Our target is a DUF6922 domain-containing protein, with this sequence: MDLPIRKELFWDINAAELDPVKHRRLIIERVFSLGTLDELRVILQFYGKEIIREEIMKVGYLDPKTFSFVVSYLKIPKTKMTCYIRKQLRPQHWT

Our starting binder is a nanobody: EVQLVESGGGLVQAGGSLRLSCVASGITGGLLFMAWYRQPPGNERDWVATIGPEGTFYADSVKGRFTVSRDNAKNTLYLQMNSLEPEDTATYYCWDYTRRIWGQGTLVTVSS

Co-folded model of the target and the binder:
Amino acid sequence: MDLPIRKELFWDINAAELDPVKHRRLIIERVFSLGTLDELRVILQFYGKEIIREEIMKVGYLDPKTFSFVVSYLKIPKTKMTCYIRKQLRPQHWT
Amino acid sequence: EVQLVESGGGLVQAGGSLRLSCVASGITGGLLFMAWYRQPPGNERDWVATIGPEGTFYADSVKGRFTVSRDNAKNTLYLQMNSLEPEDTATYYCWDYTRRIWGQGTLVTVSS
């Protein structure tokens, strides 16, 4: 990969097939969820905030910490996040 | 059809400068995600620089000396190469990530 992002973040894809344009949503999701601050700076510089906002809004699941960071840092209304909408539409188990 | 054509290569003395151009023809949608690579004589093709919509990245060996830029009105990618060293001698290629095509290359020779 032609970006300084660890290949270990993409354990489910052949590293030779990983492409920063074709797989941009996956790369953005993984770096926000599991990446270092340096890797986050890389994708912010390469894609820009506009593309990152567009792609992260379409991600189907983000863990609660990553979700909170994304909404706050990128200034995205929760109601525009696909992962939030899906969670509101699913039955919740109550313990 | 879509083609990338590099130009601006040549012979230059160490410490000199060159500006490479990569002109795209037959394209729609502009040059959004592009890179420069180089292949030194007898070696593999090495990454030099990458440019996206919002930012640029450089190999450590060229940081501070090379600058990648783009003119979307002319569908042209540039590589400004300053403080050239003999180790920069290579054939330089542009790469389009979106269309997955290479240019034909332009030879840069840096003499000591």

All structures and binding outcomes here are computational predictions, and none has been measured experimentally.

We begin with F57V in the binder's CDR2, numbering sequentially along each chain. The phenylalanine rests against the target's L3, V42, Q45 and F46. With valine, the design ranks about the same, so the starting sequence remains our baseline, the best design so far. The variant has no reliable bound structure, so we cannot say how the smaller side chain is accommodated.

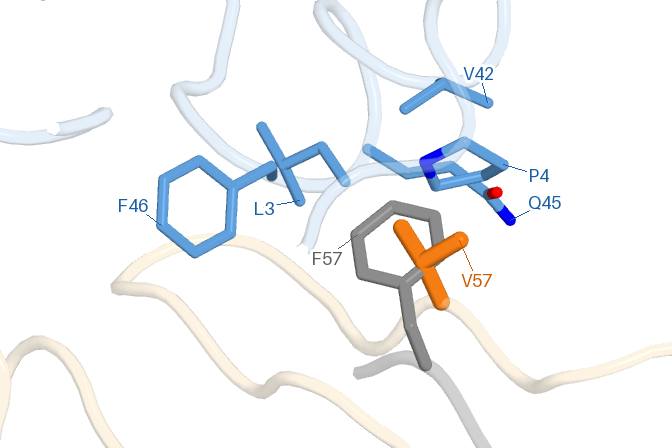
F57V beside target L3, P4, V42, Q45 and F46, with the old side chain gray, the new one orange and target residues blue. In every panel, a dashed line is a polar contact in that particular model; a bond that most other predictions lack is treated as absent in the text.

Next is P53D, also in CDR2, where the proline touches the target's I51. Predicted affinity falls, and we keep proline. The model cannot place this variant with confidence, but a negative charge may be unwelcome beside a hydrophobic patch.

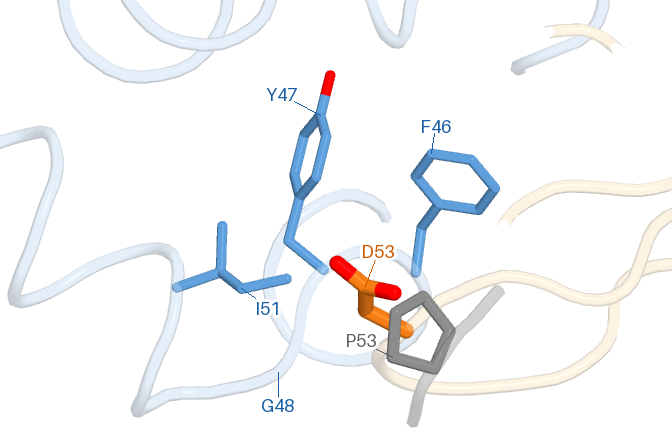
P53D, laid onto the baseline's pose, near target F46, Y47, G48 and I51.

With F57L we return to the binder ring that lies on target L3, V42, Q45 and F46. This mutation ranks worse and is set aside. Its bound position is uncertain, and since the smaller valine makes little difference, lost bulk alone is not a convincing explanation.

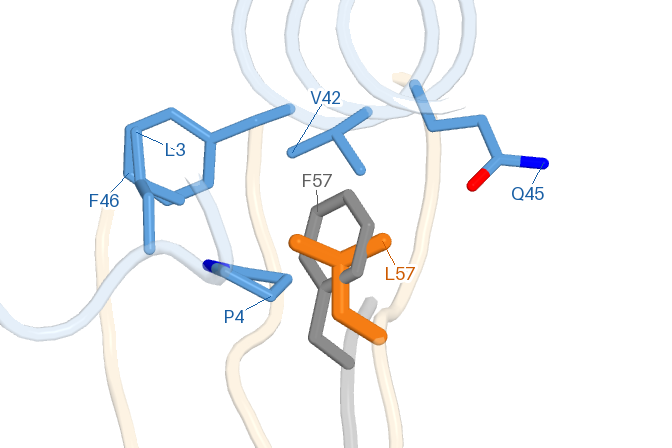
F57L with target L3, P4, V42, Q45 and F46.

Now consider E54R, a charge reversal in CDR2, where the glutamate lies against target Y47 and G48. It is expected to help, and it enters the baseline. R54 contacts target Q45 and G48, and its backbone hydrogen-bonds to that of Q45. Elsewhere, binder T50 gains a hydrogen bond to the backbone of target D2, while binder P53 leaves target I51. The benefit may come from how the loop sits as much as from the charge.

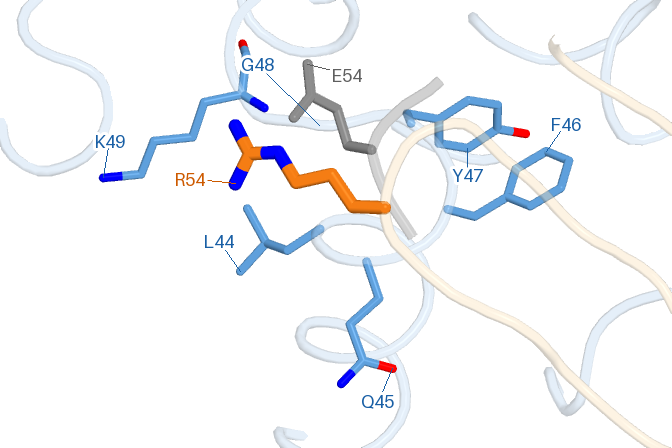
E54R alongside the target stretch from L44 to K49.

Over in CDR3, Y97V replaces a tyrosine that hydrogen-bonds to target D2 and nestles against D2, P20 and V21. The result is a large predicted loss, so tyrosine stays. No dependable pose emerges, but valine has neither the reach nor the hydroxyl, and probably cannot serve both the polar and the nonpolar partners.

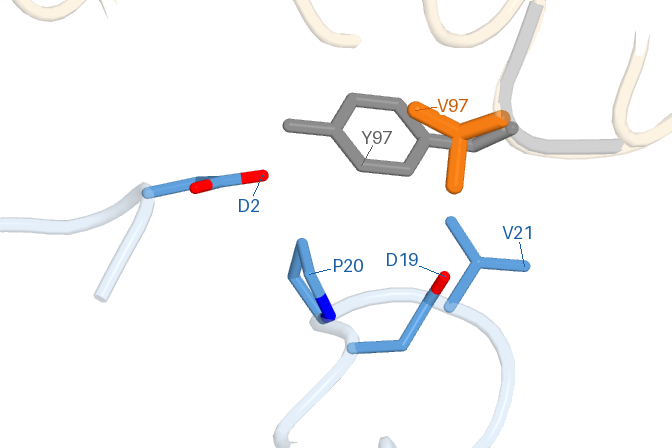
Y97V, superimposed on the baseline's pose, with target D2, D19, P20 and V21.

In CDR1, F33Q puts an amide in place of a ring that contacts target V21, F46 and I51. Predicted affinity falls sharply, and the baseline is unchanged. We have no trustworthy structure for the variant. Still, those partners are all hydrophobic, and a polar glutamine is likely a poor match for them.

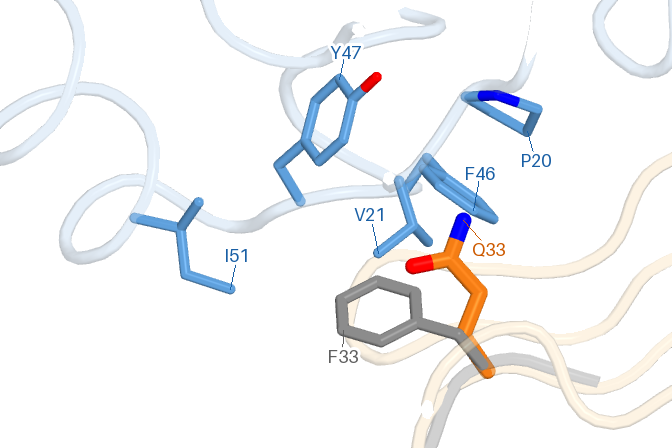
F33Q, laid onto the baseline's pose, among target P20, V21, F46, Y47 and I51.

The next step is P53L. In the current baseline, this CDR2 proline only grazes target F46 and Y47. Leucine ranks better, and we carry it forward. Its side chain leans on target Y47, and its backbone hydrogen-bonds to the backbone of F46. Unlike proline, leucine has a backbone NH to donate. But so does aspartate, which ranks worse on the starting design, so the hydrophobic side chain probably matters too.

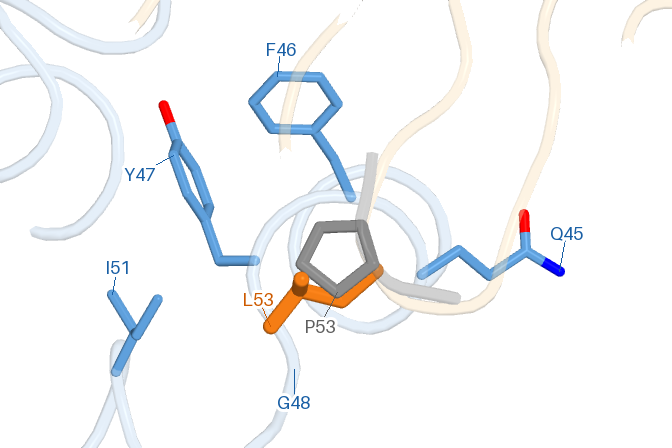
P53L facing target Q45, F46, Y47, G48 and I51.

T50F places an aromatic ring at a CDR2 position where threonine touches target F46. It is expected to hurt badly, and we leave it behind. The new ring reaches target L3, P4, V42, Q45 and F46, and binder W47, R54 and F57 pick up contacts as well. However, target D2 loses its hydrogen bond from binder Y37 and its contact with binder W47, and binder L53 comes away from target Y47. The ring seems to disturb the surrounding fit, at a cost its own contacts do not repay.

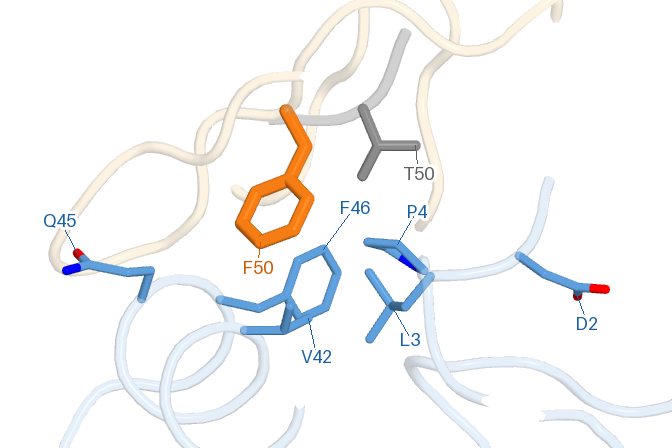
T50F with target D2, L3, P4, V42, Q45 and F46.

What about G52P? This CDR2 glycine makes only glancing contact with target Q45 and F46. The variant ranks far worse, so glycine remains. There is no convincing pose to inspect, but proline adds bulk and restricts the backbone, and either could upset a loop lying this close to the target.

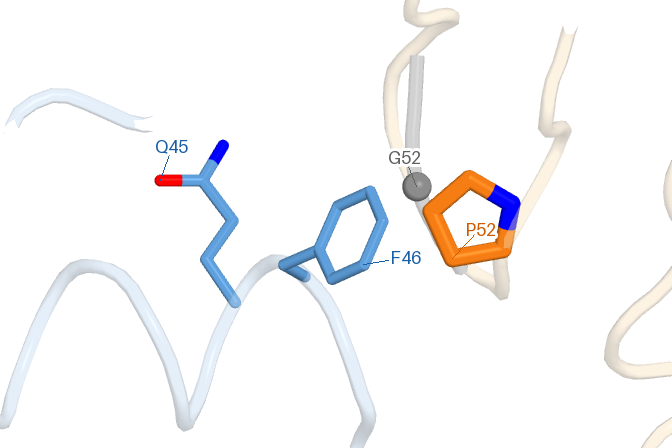
G52P next to target Q45 and F46.

Back in CDR3, T98D changes a threonine that just brushes target V21. Here we get a predicted gain, and D98 joins the baseline. The aspartate itself still only brushes V21, while binder Y97 gains contact with target D19 and binder F57 loses contact with target Q45. Attraction to the target's nearby R24 is one possibility, but the contacts do not really explain the result.

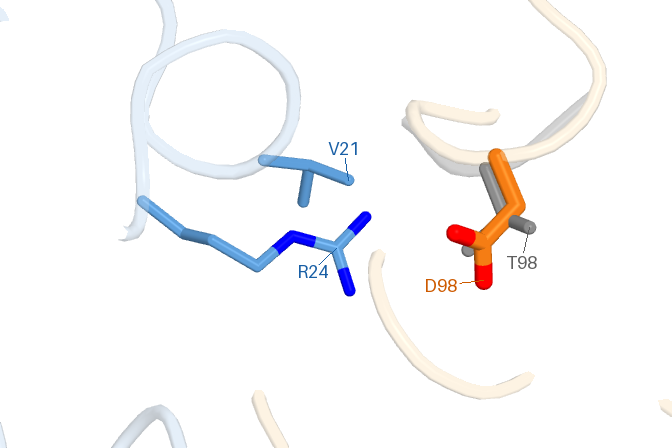
T98D near target V21 and R24.

T50A trims the CDR2 threonine that touches target F46 and hydrogen-bonds to the backbone of target D2. Predicted affinity falls steeply, and we retain threonine. Alanine loses both interactions and hardly reaches D2, although binder F57 regains target Q45. Taken with T50F, this suggests that the site suits a compact side chain able to hydrogen-bond.

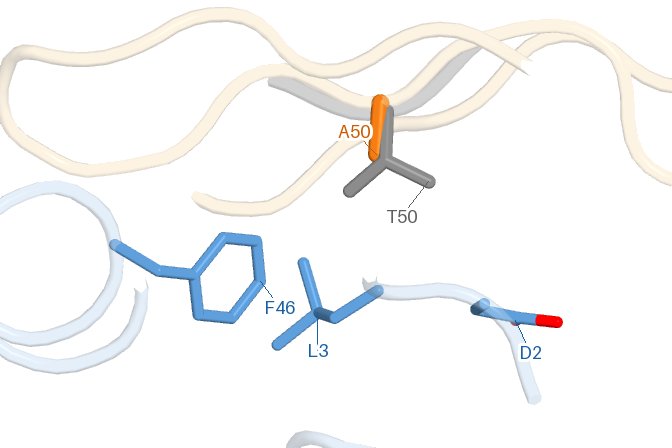
T50A beside target D2, L3 and F46.

Further along CDR2 comes T56A, at a threonine with no consistent contact with the target. Predicted affinity is essentially unchanged, and the baseline stands. Alanine makes no lasting contact either, so this side chain probably contributes little to the interface.

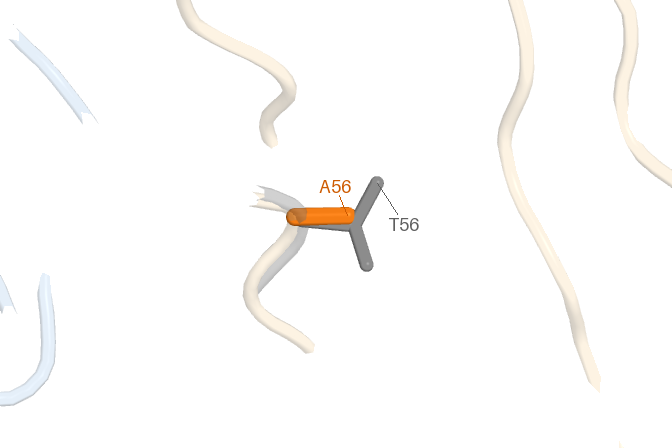
T56A, with no target residue close enough to be drawn.

Next door, G55L adds a side chain to a glycine whose backbone hydrogen-bonds to that of target Q45. The design ranks about level with the baseline, so we stay with glycine. Leucine trades that bond for contacts with target V42, Q45 and F46, and binder F57 leaves V42 and picks up target M1 and D2. Binder Y37 and T50 both lose their hydrogen bonds to D2. The added packing may roughly offset the missing bonds.

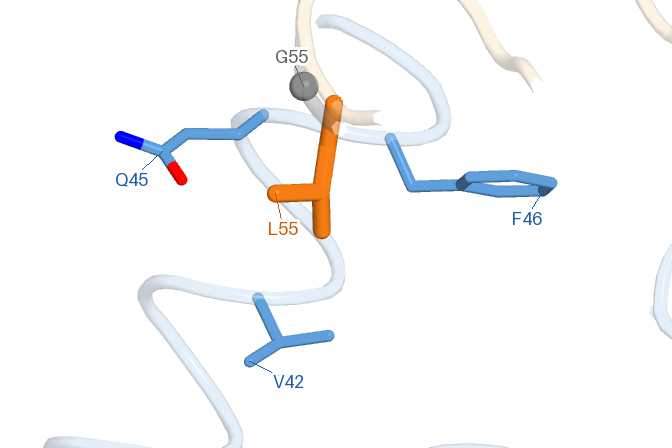
G55L with target V42, Q45 and F46.

R54T revisits the CDR2 arginine, which at this point holds target Q45 through a hydrogen bond between their backbones. Predicted affinity rises, and threonine replaces arginine in the baseline. T54 keeps that bond and adds another to the backbone of Q45. A positive charge therefore appears unnecessary here, and a short side chain with a hydroxyl seems well suited to the target's exposed backbone.

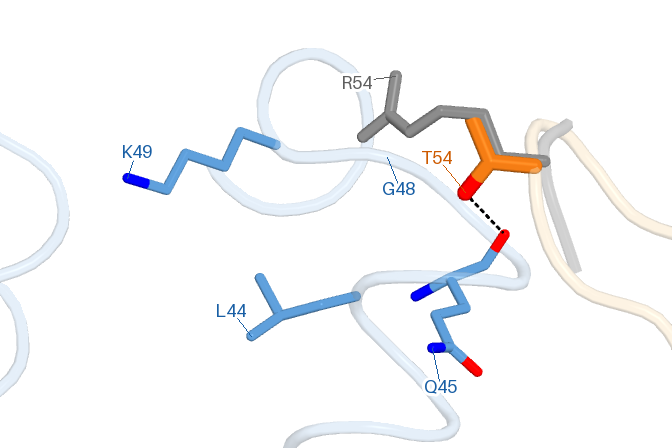
R54T near target L44, Q45, G48 and K49.

G52A adds a methyl group to the CDR2 glycine that skims target Q45 and F46. This is a large predicted loss, and we discard it. The variant cannot be placed reliably. With alanine and proline faring alike, the position may have no room for a side chain, or may need a backbone shape that glycine adopts most easily.

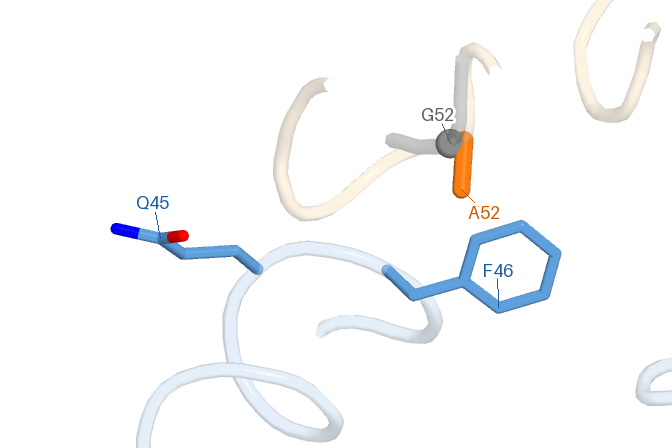
G52A, superimposed on the baseline's pose, beside target Q45 and F46.

In the following step, G55S puts a small polar side chain on the CDR2 glycine that bonds to the backbone of target Q45. It ranks far worse and is not kept. Serine touches Q45 and hydrogen-bonds to its backbone, but the backbone-to-backbone bond is gone, as is the bond from binder T50 to target D2. Leucine loses those too without a predicted penalty, perhaps because its broader packing compensates, though the contacts do not fully explain so large a difference.

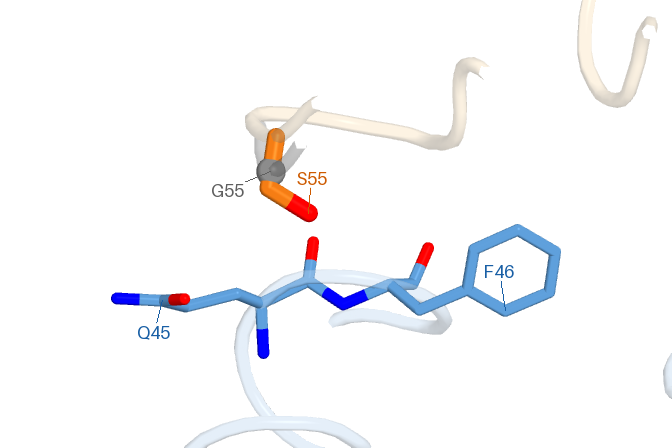
G55S with target Q45 and F46.

F57M offers a flexible chain in place of the CDR2 ring, which now covers target L3, P4, V42 and F46. The mutation is expected to hurt a great deal, so phenylalanine stays. Again the bound structure is uncertain. Methionine may cover this patch less well than a rigid ring, but why valine is tolerated in the starting design remains unexplained.

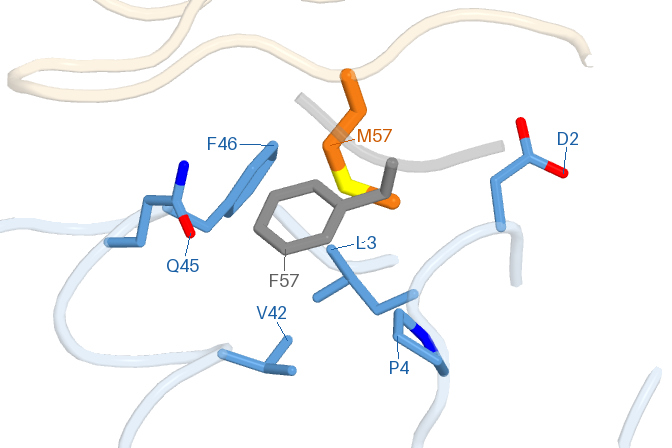
F57M among target D2, L3, P4, V42, Q45 and F46.

The best design overall carries P53L, E54T (by way of arginine) and T98D. It ranks far better than the start, and its interface is predicted with confidence. Here is its sequence: EVQLVESGGGLVQAGGSLRLSCVASGITGGLLFMAWYRQPPGNERDWVATIGLTGTFYADSVKGRFTVSRDNAKNTLYLQMNSLEPEDTATYYCWDYDRRIWGQGTLVTVSS

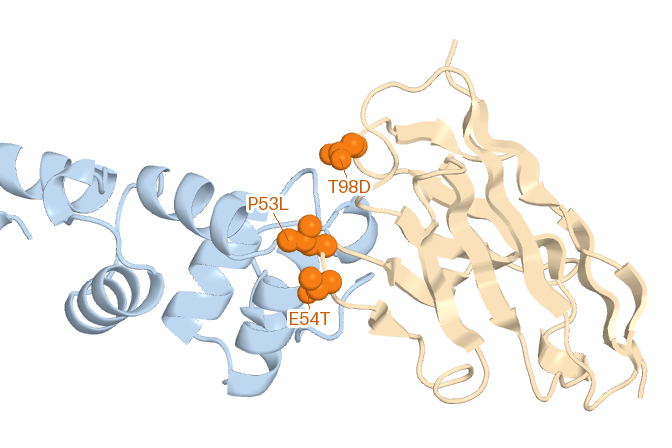
The whole final complex, with the target pale blue, the binder pale orange and the side chains that differ from the start as orange spheres.

So what does this target want from a binder? The predictions favor hydrophobic cover around its F46. Binder F33 meets target V21, F46, Y47 and I51, binder F57 meets target L3, P4, V42 and F46, and binder L53 rests on target Y47. They also favor a CDR2 that bonds to the target's backbone, with binder L53 pairing with F46, and binder T54 and G55 with Q45.

Around the target's acidic residues, the favored design supplies polar partners. Target D2 takes hydrogen bonds from binder T50, Y97 and the framework's Y37, with framework W47 alongside. Target D19 forms a salt bridge with binder R100, while the ring of Y97 spans target D19 to V21. Binder positions 37, 47 and 100 are never varied, so their roles rest on modeled contacts alone. Aspartate is preferred over threonine at binder position 98, for unclear reasons.

As for what to avoid in the binder, the predictions argue against glutamine at 33, aspartate at 53, valine at 97, leucine or methionine at 57, and serine at 55. They favor keeping glycine at 52, and keeping threonine at 50 over either a smaller or a bulkier residue. Added contact brings no predicted gain in these steps when it comes at the expense of the hydrogen bonds to target D2.